A glutamate stands out on one helix of this target, a Mor transcription activator domain-containing protein from Acetobacter, and the starting antibody Fv surrounds it with heavy-chain tyrosines. All structures here, and all judgments of whether a mutation helps, hurts or preserves binding, are computed rather than measured.

Target: MTISAPHTISWLVDAVGDDVALQFLESCAGQRLTVPMKADGSRLASLYGEDVARAICARHGGLHWFVPTCKSWRVAHYARMGMTVNEMAQRAGITFQGVHALLKSGGGRPPRERSVDPRQPDLF

Starting Fv: VH: DVQLVESGGGLVQPGGSRKLSCAASGFTFSSYYMHWVRQAPEKGLEWVAYITHDGSLKYYADTVKGRFTISRDNPKNTLFLQMTSLRSEDTAMYYCARKPVSGSTVVRGMDVWGAGTTVTVSS VL: DIQLTQSPASLAVSLGQRVTISCRASESLTLFGFNFLQWYQQKPGQPPKLLIYAASNLESGVPARFSGSGSGTDFSLNIHPVEEDDIAMYFCQQNLNDPLTFGGGTKLEIK

Predicted structure:
Amino acid sequence: MTISAPHTISWLVDAVGDDVALQFLESCAGQRLTVPMKADGSRLASLYGEDVARAICARHGGLHWFVPTCKSWRVAHYARMGMTVNEMAQRAGITFQGVHALLKSGGGRPPRERSVDPRQPDLF
Amino acid sequence: DVQLVESGGGLVQPGGSRKLSCAASGFTFSSYYMHWVRQAPEKGLEWVAYITHDGSLKYYADTVKGRFTISRDNPKNTLFLQMTSLRSEDTAMYYCARKPVSGSTVVRGMDVWGAGTTVTVSS
Amino acid sequence: DIQLTQSPASLAVSLGQRVTISCRASESLTLFGFNFLQWYQQKPGQPPKLLIYAASNLESGVPARFSGSGSGTDFSLNIHPVEEDDIAMYFCQQNLNDPLTFGGGTKLEIK
Repeated sequence: MTISAPHTISWLVDAVGDDVALQFLESCAGQRLTVPMKADGSRLASLYGEDVARAICARHGGLHWFVPTCKSWRVAHYARMGMTVNEMAQRAGITFQGVHALLKSGGGRPPRERSVDPRQPDLF
Repeated sequence: DVQLVESGGGLVQPGGSRKLSCAASGFTFSSYYMHWVRQAPEKGLEWVAYITHDGSLKYYADTVKGRFTISRDNPKNTLFLQMTSLRSEDTAMYYCARKPVSGSTVVRGMDVWGAGTTVTVSS
Repeated sequence: DIQLTQSPASLAVSLGQRVTISCRASESLTLFGFNFLQWYQQKPGQPPKLLIYAASNLESGVPARFSGSGSGTDFSLNIHPVEEDDIAMYFCQQNLNDPLTFGGGTKLEIK
């Protein structure tokens, strides 16, 4: 079963894979980053690695970027990893009930890629 | 060979304390969640606690919360269960078991178990 | 707490027959399409041995005559054909919600 990344992060997943993208989101989800024009020698590269920094700079170089939260995608991966609901909740930064709410809204399926207006970040 | 060996069991008085150890070998210990599961004589299996691969999260059965502490020393490939305020109901064979961290599409179970160590709580 | 109810509690069958052991959960064990249900075998004097993980996945080294199925609240372990080596207790186990819980067990004997 493939867990599809939302388009807001799929470009990063394509560049570095699910696990590295997930680790990045666990550090930065919901934050605003000031993205340098180039990755080489940047603080971004020193914090998150060269491959992550290159992908981010290629997409958002020279801009402020509001890192998406991707809670549904993250919880689906935590479920794939066999985490309990309490562990999923702790890692995603949501409540036990929030995990179940994602189940209800997604019909119990892994999240699918959806169109999202990049000017209006996800309020969840 | 992948192996888990429990030790530290024995006879203990009610209210007493005991620390169990589980020595791991033949695999990368820090890549696995670790569990304690117990089995009272002539009874079924009861999960006691688990600890994540890096030790960052710990979870306990309600029957042992506040009395038992799970911990791990990854450099020494050792899992621990510190038991305090022991009761007769804690008398059981105690097993340690590993659970893989899944890198694929499926939930995993406890795939390797130790032979167990017996704790007997008796006045 | 998620309770797991196994049936039957015990059974005796002839060699070569098919056995089906049921495990019913008090809540769904299916989340995001993943099944949080395992099956274990335990022979006298031995620790449990993992047979099936995620409801239907056969653990490496387990004979193909074992299989698992189900989703939601209803799960089954199937053994066909039953061999003498299969005399044991069988437990289902969920790892979706704390506390993790096991079923009460099913004792399999050969007639």

Numbering runs sequentially along each chain, with no antibody scheme. Antibody residues are marked heavy or light, and the rest, like that glutamate, E87, belong to the target. Each mutant is built on the current lead, the best design so far.

### Heavy S104→T

The Fv bearing heavy S104→T is predicted to perform like the starting design, which remains the current lead. This CDR-H3 position makes a backbone hydrogen bond with R80 either way, so the extra methyl group appears to change little.

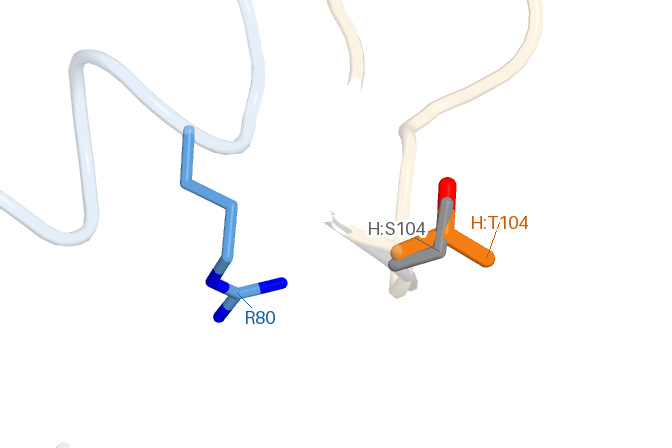
Heavy S104→T beside R80, with the old side chain gray, the new one orange and the target blue. In every panel, a dashed line is a polar contact in that particular model; the text counts only contacts that most of the models share.

### Heavy Y33→F and S104→G

With heavy Y33→F and S104→G, the target is expected to be held far more weakly. Heavy Y33, in CDR-H1, lies against E87 and hydrogen-bonds to it. Phenylalanine lacks the necessary hydroxyl, while glycine may loosen CDR-H3. The mutant cannot be placed reliably, so either could be responsible.

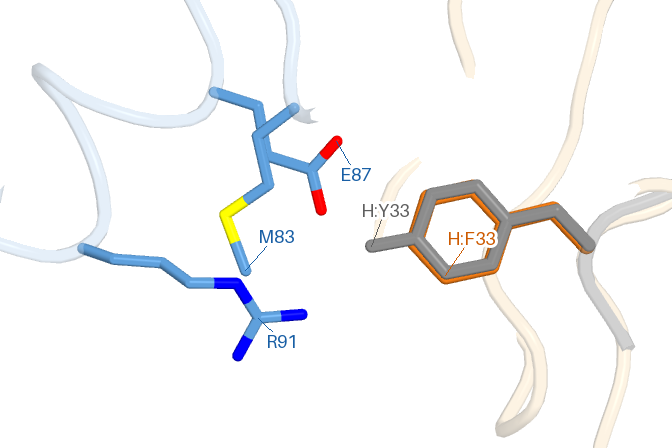
Heavy Y33→F, overlaid on the earlier pose, with target M83, E87 and R91.

### Heavy T52→H and light F32→Q

Combining heavy T52→H with light F32→Q strongly disfavors predicted binding. Light F32, in CDR-L1, nestles among V75, A76, L102 and R109, a mostly hydrophobic patch that probably suits glutamine poorly. Heavy T52, in CDR-H2, only grazes E87 and R91, but histidine might crowd them. No dependable complex emerges to test either idea.

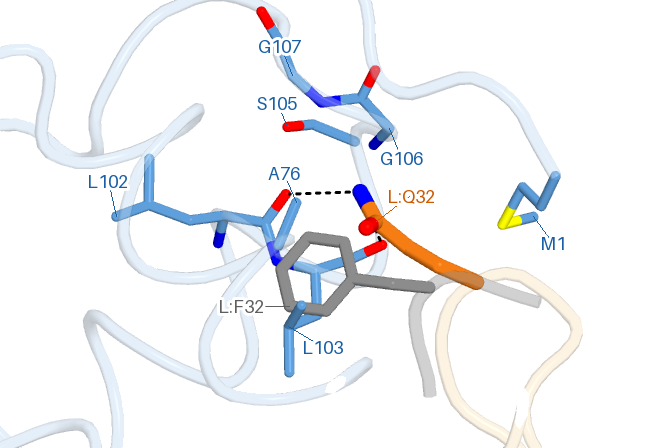
Light F32→Q near target A76, L102, L103 and G106.

### Heavy Y33→F, Y50→Q and S104→V

The mutant carrying heavy Y33→F, Y50→Q and S104→V falls far behind the current lead in the predictions. Heavy Y50, in CDR-H2, normally hydrogen-bonds to T84 and E87, so the glutamate loses both of its tyrosine hydroxyl partners. That is a plausible cause, though the new geometry is uncertain and the valine may contribute.

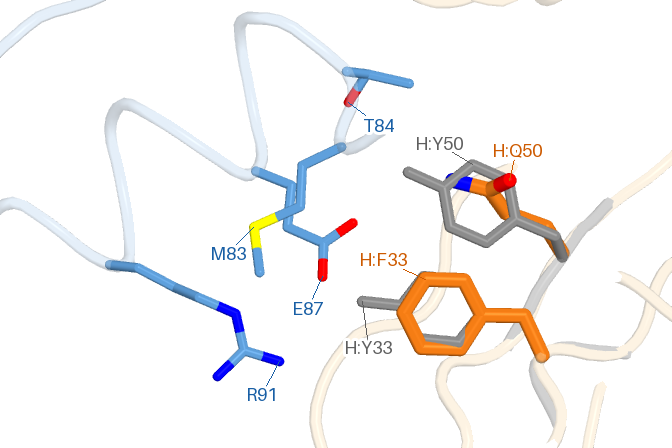
Heavy Y33→F and Y50→Q, overlaid on the earlier pose, with target M83, T84, E87 and R91.

### Heavy Y50→G and T52→I, light L31→I

Adopt heavy Y50→G and T52→I with light L31→I, and the modelled grip becomes much weaker. Glycine removes the whole side chain facing T84 and E87. The isoleucines alter the shape beside E87 and in CDR-L1, where light L31 meets M88 and L103. Losing the tyrosine is the obvious suspect, but there is no trustworthy pose to confirm it.

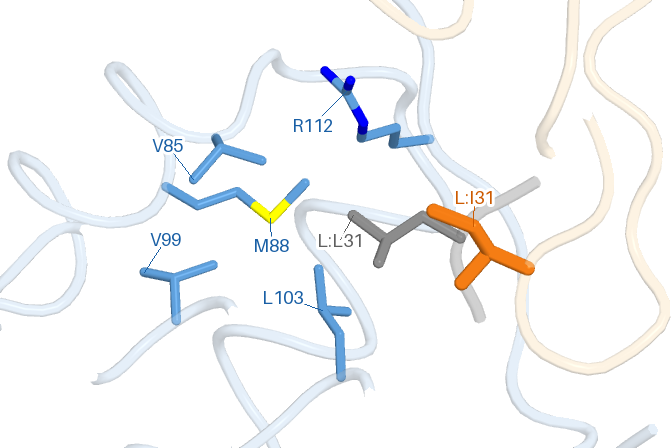
Light L31→I among target V85, M88, V99 and L103.

### Heavy Y50→M, light F32→Y and N95→F

Heavy Y50→M together with light F32→Y and N95→F disfavors computed binding. Methionine cannot reproduce the tyrosine's hydrogen bonds, and light Y32 brings a hydroxyl to a greasy patch. Light F95 adds bulk in CDR-L3, where asparagine just brushes G82, M83 and T84. With the binding mode unresolved, these remain possible explanations only.

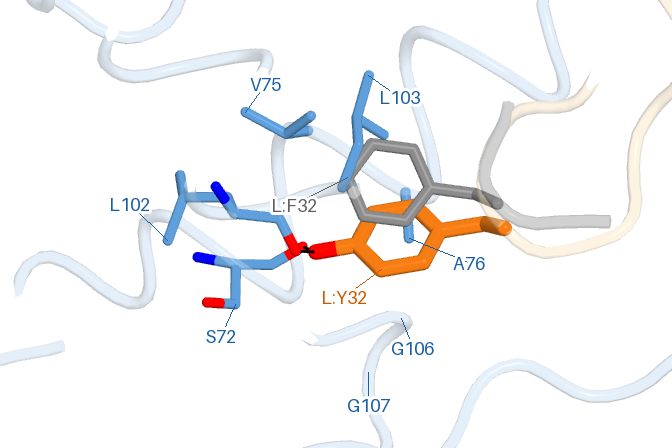
Light F32→Y near target V75, A76, L102 and L103.

### Light L31→M

The Fv with light L31→M is predicted to outperform the starting design and becomes the current lead. Methionine keeps leucine's contacts with M88 and L103 and also reaches V85 and V99. Its longer, flexible side chain probably follows this hydrophobic surface more closely.

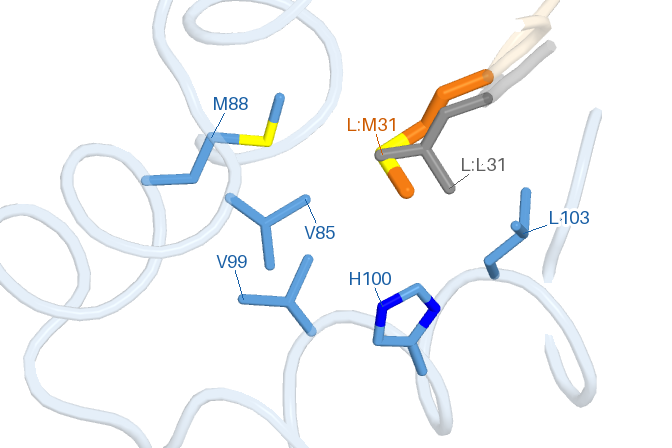
Light L31→M with target V85, M88, V99, H100 and L103.

### Light F36→M, N95→Q and L96→R

Add light F36→M, N95→Q and L96→R, and the target is expected to be held more tightly, so all three carry forward. Light M36, in CDR-L1, stays against A79 and G82 but gives up M88. Light Q95, a methylene longer than asparagine, now hydrogen-bonds to the G82 backbone. Light R96 keeps the main-chain bond with V85 and trades packing there for a hydrogen bond to H100.

Heavy T105 and V106 also pick up contacts with R80. This mutant alone cannot divide the credit among its mutations.

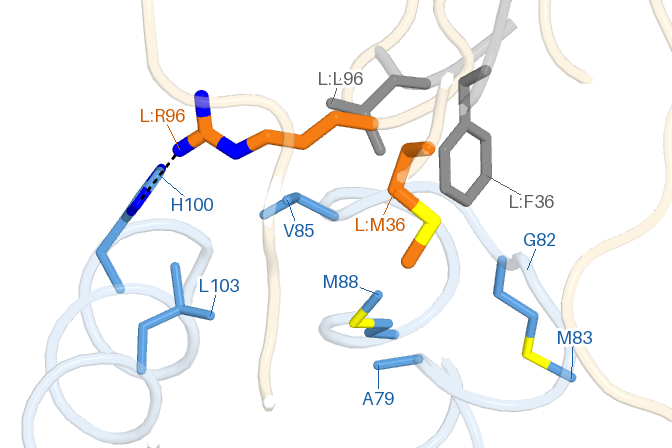
Light F36→M and L96→R with target A79, G82, V85, M88 and H100.

### Heavy Y59→I and light R96→Y

Pairing heavy Y59→I with light R96→Y is strongly unfavorable for predicted binding. Heavy Y59, in CDR-H2, rests on N86 and E87 and hydrogen-bonds to Q90, whereas isoleucine hardly reaches N86. Light Y96 lies against V85 and H100 but loses the hydrogen bond to the histidine.

Nearby, heavy Y33, Y50 and L57 each lose some contact. Gains elsewhere on the light chain apparently cannot make up for this disturbed network.

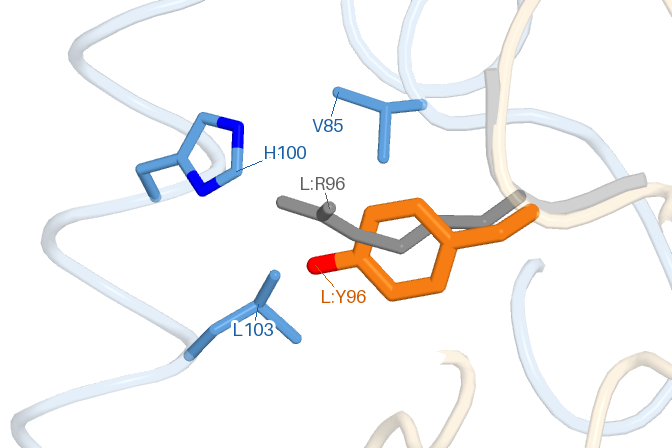
Light R96→Y beside target V85, H100 and L103.

### Light M36→F

The revertant bearing light M36→F underperforms the current lead in the predictions, so methionine stays. Phenylalanine regains M88, yet heavy G103, T105 and V106 lose interactions with R80, while heavy S104 gains one. The rigid ring may change how CDR-H3 settles, showing how an extra local contact can come at a cost elsewhere.

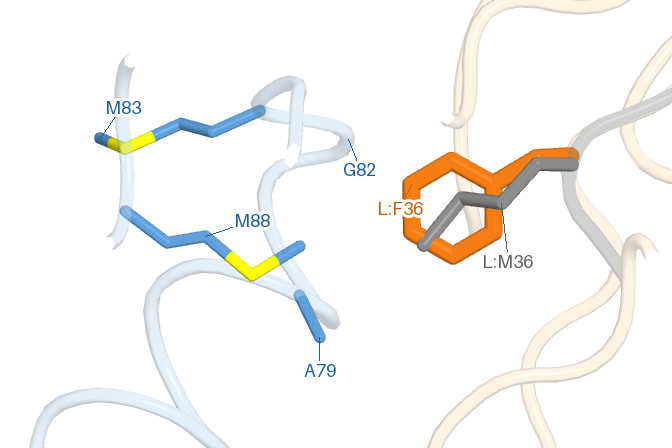
Light M36→F with target A79, G82, M83 and M88.

### Heavy Y33→F and light F32→N

With heavy Y33→F and light F32→N, the modelled hold on the target is far weaker. In the current lead, heavy Y33 hydrogen-bonds to E87 and R91, and light F32 touches V75, A76, A79, L102, L103 and G106. The mutant has no reliable placement, but it plausibly sacrifices a polar anchor and a hydrophobic one together.

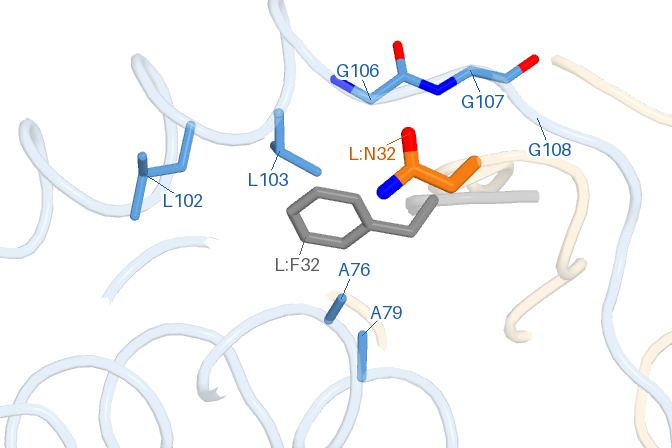
Light F32→N, overlaid on the earlier pose, near target A76, A79, L102, L103 and G106.

### Heavy G103→F and S104→D

Heavy G103→F with S104→D in CDR-H3 favors predicted binding, and this mutant becomes the current lead. Heavy F103 preserves glycine's backbone hydrogen bond with R80 and lays its ring against D18, D19, L22, H77 and R80. Even charged residues offer carbon surfaces for such packing.

Heavy S104 only skims R80 beforehand, and the aspartate makes no lasting contact. The ring is thus the likelier source of the gain, although neither mutation is tested alone. Light F32 loses its contact with A79.

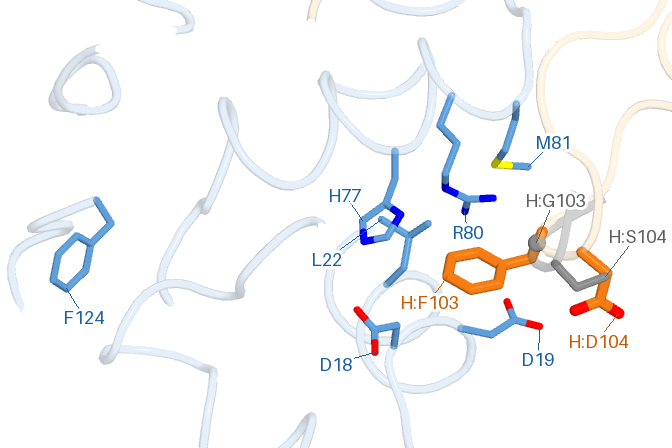
Heavy G103→F and S104→D with target D18, D19, L22, H77 and R80.

### Light M31→I

The Fv bearing light M31→I is predicted to do about as well as the current lead, which keeps its methionine. Isoleucine retains L103 and exchanges V85 and M88 for A79, while light N97 also loses V85. In this background, the patch seems to accept more than one hydrophobic shape.

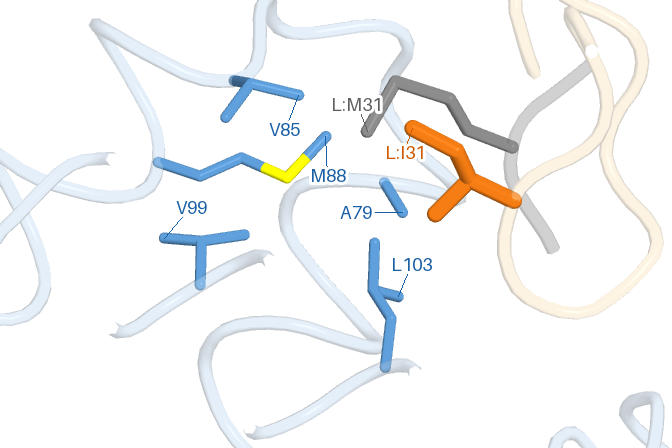
Light M31→I among target A79, V85, M88, V99 and L103.

### Heavy T52→V, L57→Q and S102→N

Should heavy T52→V, L57→Q and S102→N be adopted, binding is expected to weaken sharply. Heavy L57, in CDR-H2, lies across E87, Q90 and R91, and glutamine may cover their aliphatic portions less well. Heavy T52 and S102 make only glancing contact, the latter with M81, but could support loop shape. The mutant's position is too uncertain to settle the cause.

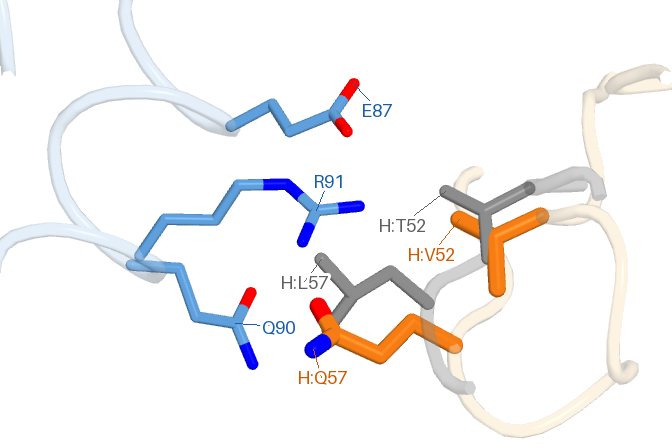
Heavy L57→Q and T52→V, overlaid on the earlier pose, with target E87, Q90 and R91.

### Heavy K99→R

Heavy K99→R has a roughly neutral influence on computed binding and is not kept. This CDR-H3 lysine has no stable target contact, whereas arginine hydrogen-bonds to the G82 backbone. Light F32 and G33 also gain main-chain bonds with G108. The contacts do not explain why no improvement follows.

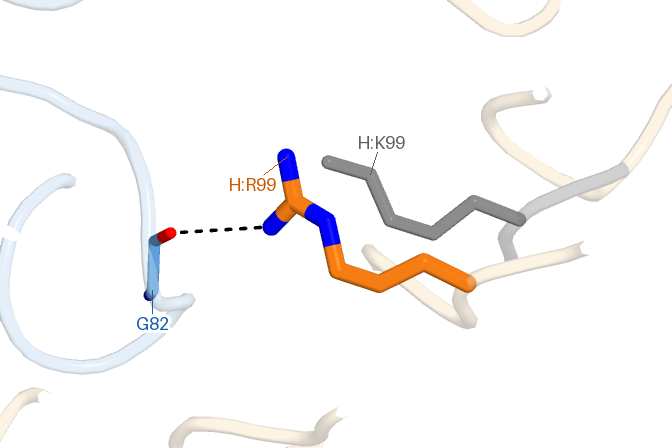
Heavy K99→R beside target G82.

### The resulting design

The best design overall carries heavy G103→F and S104→D with light L31→M, F36→M, N95→Q and L96→R. It is predicted to bind far better than the starting Fv, and its interface is modelled with confidence.

Final Fv: VH: DVQLVESGGGLVQPGGSRKLSCAASGFTFSSYYMHWVRQAPEKGLEWVAYITHDGSLKYYADTVKGRFTISRDNPKNTLFLQMTSLRSEDTAMYYCARKPVSFDTVVRGMDVWGAGTTVTVSS VL: DIQLTQSPASLAVSLGQRVTISCRASESLTMFGFNMLQWYQQKPGQPPKLLIYAASNLESGVPARFSGSGSGTDFSLNIHPVEEDDIAMYFCQQQRNDPLTFGGGTKLEIK

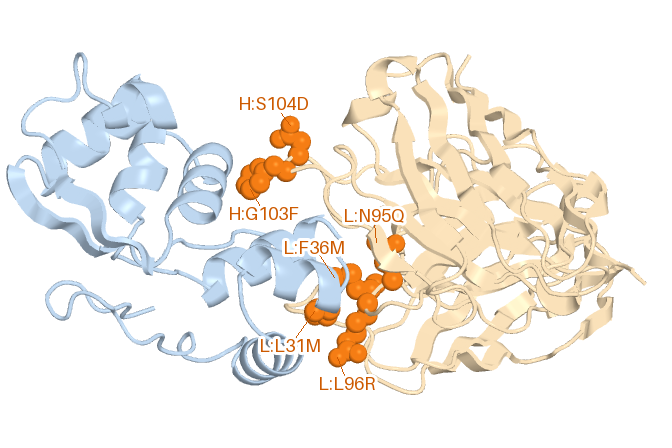
The whole final complex, with the target pale blue, the Fv pale orange and side chains that differ from the start as orange spheres.

### What this target wants

Around T84, E87, Q90 and R91, the predictions favor hydrogen-bonding tyrosines at heavy 33, 50 and 59, with leucine at heavy 57. On the hydrophobic surface around A76, M88 and L103, they favor phenylalanine at light 32 and methionine at light 31, where isoleucine also serves in the final background. At light 36, flexible methionine is preferred to phenylalanine.

The favored combinations also place an aromatic ring at heavy 103 beside L22 and H77, keep CDR-H3 backbone bonds with R80, and use long polar side chains at light 95 and 96 to reach G82 and H100. Conservative changes at heavy 99 and 104 make little predicted difference.

The predictions argue against stripping the tyrosine hydroxyls around E87 or making light 32 or heavy 57 more polar, although those warnings all come from mutants with several changes. They also favor judging each new contact by what happens across the whole interface.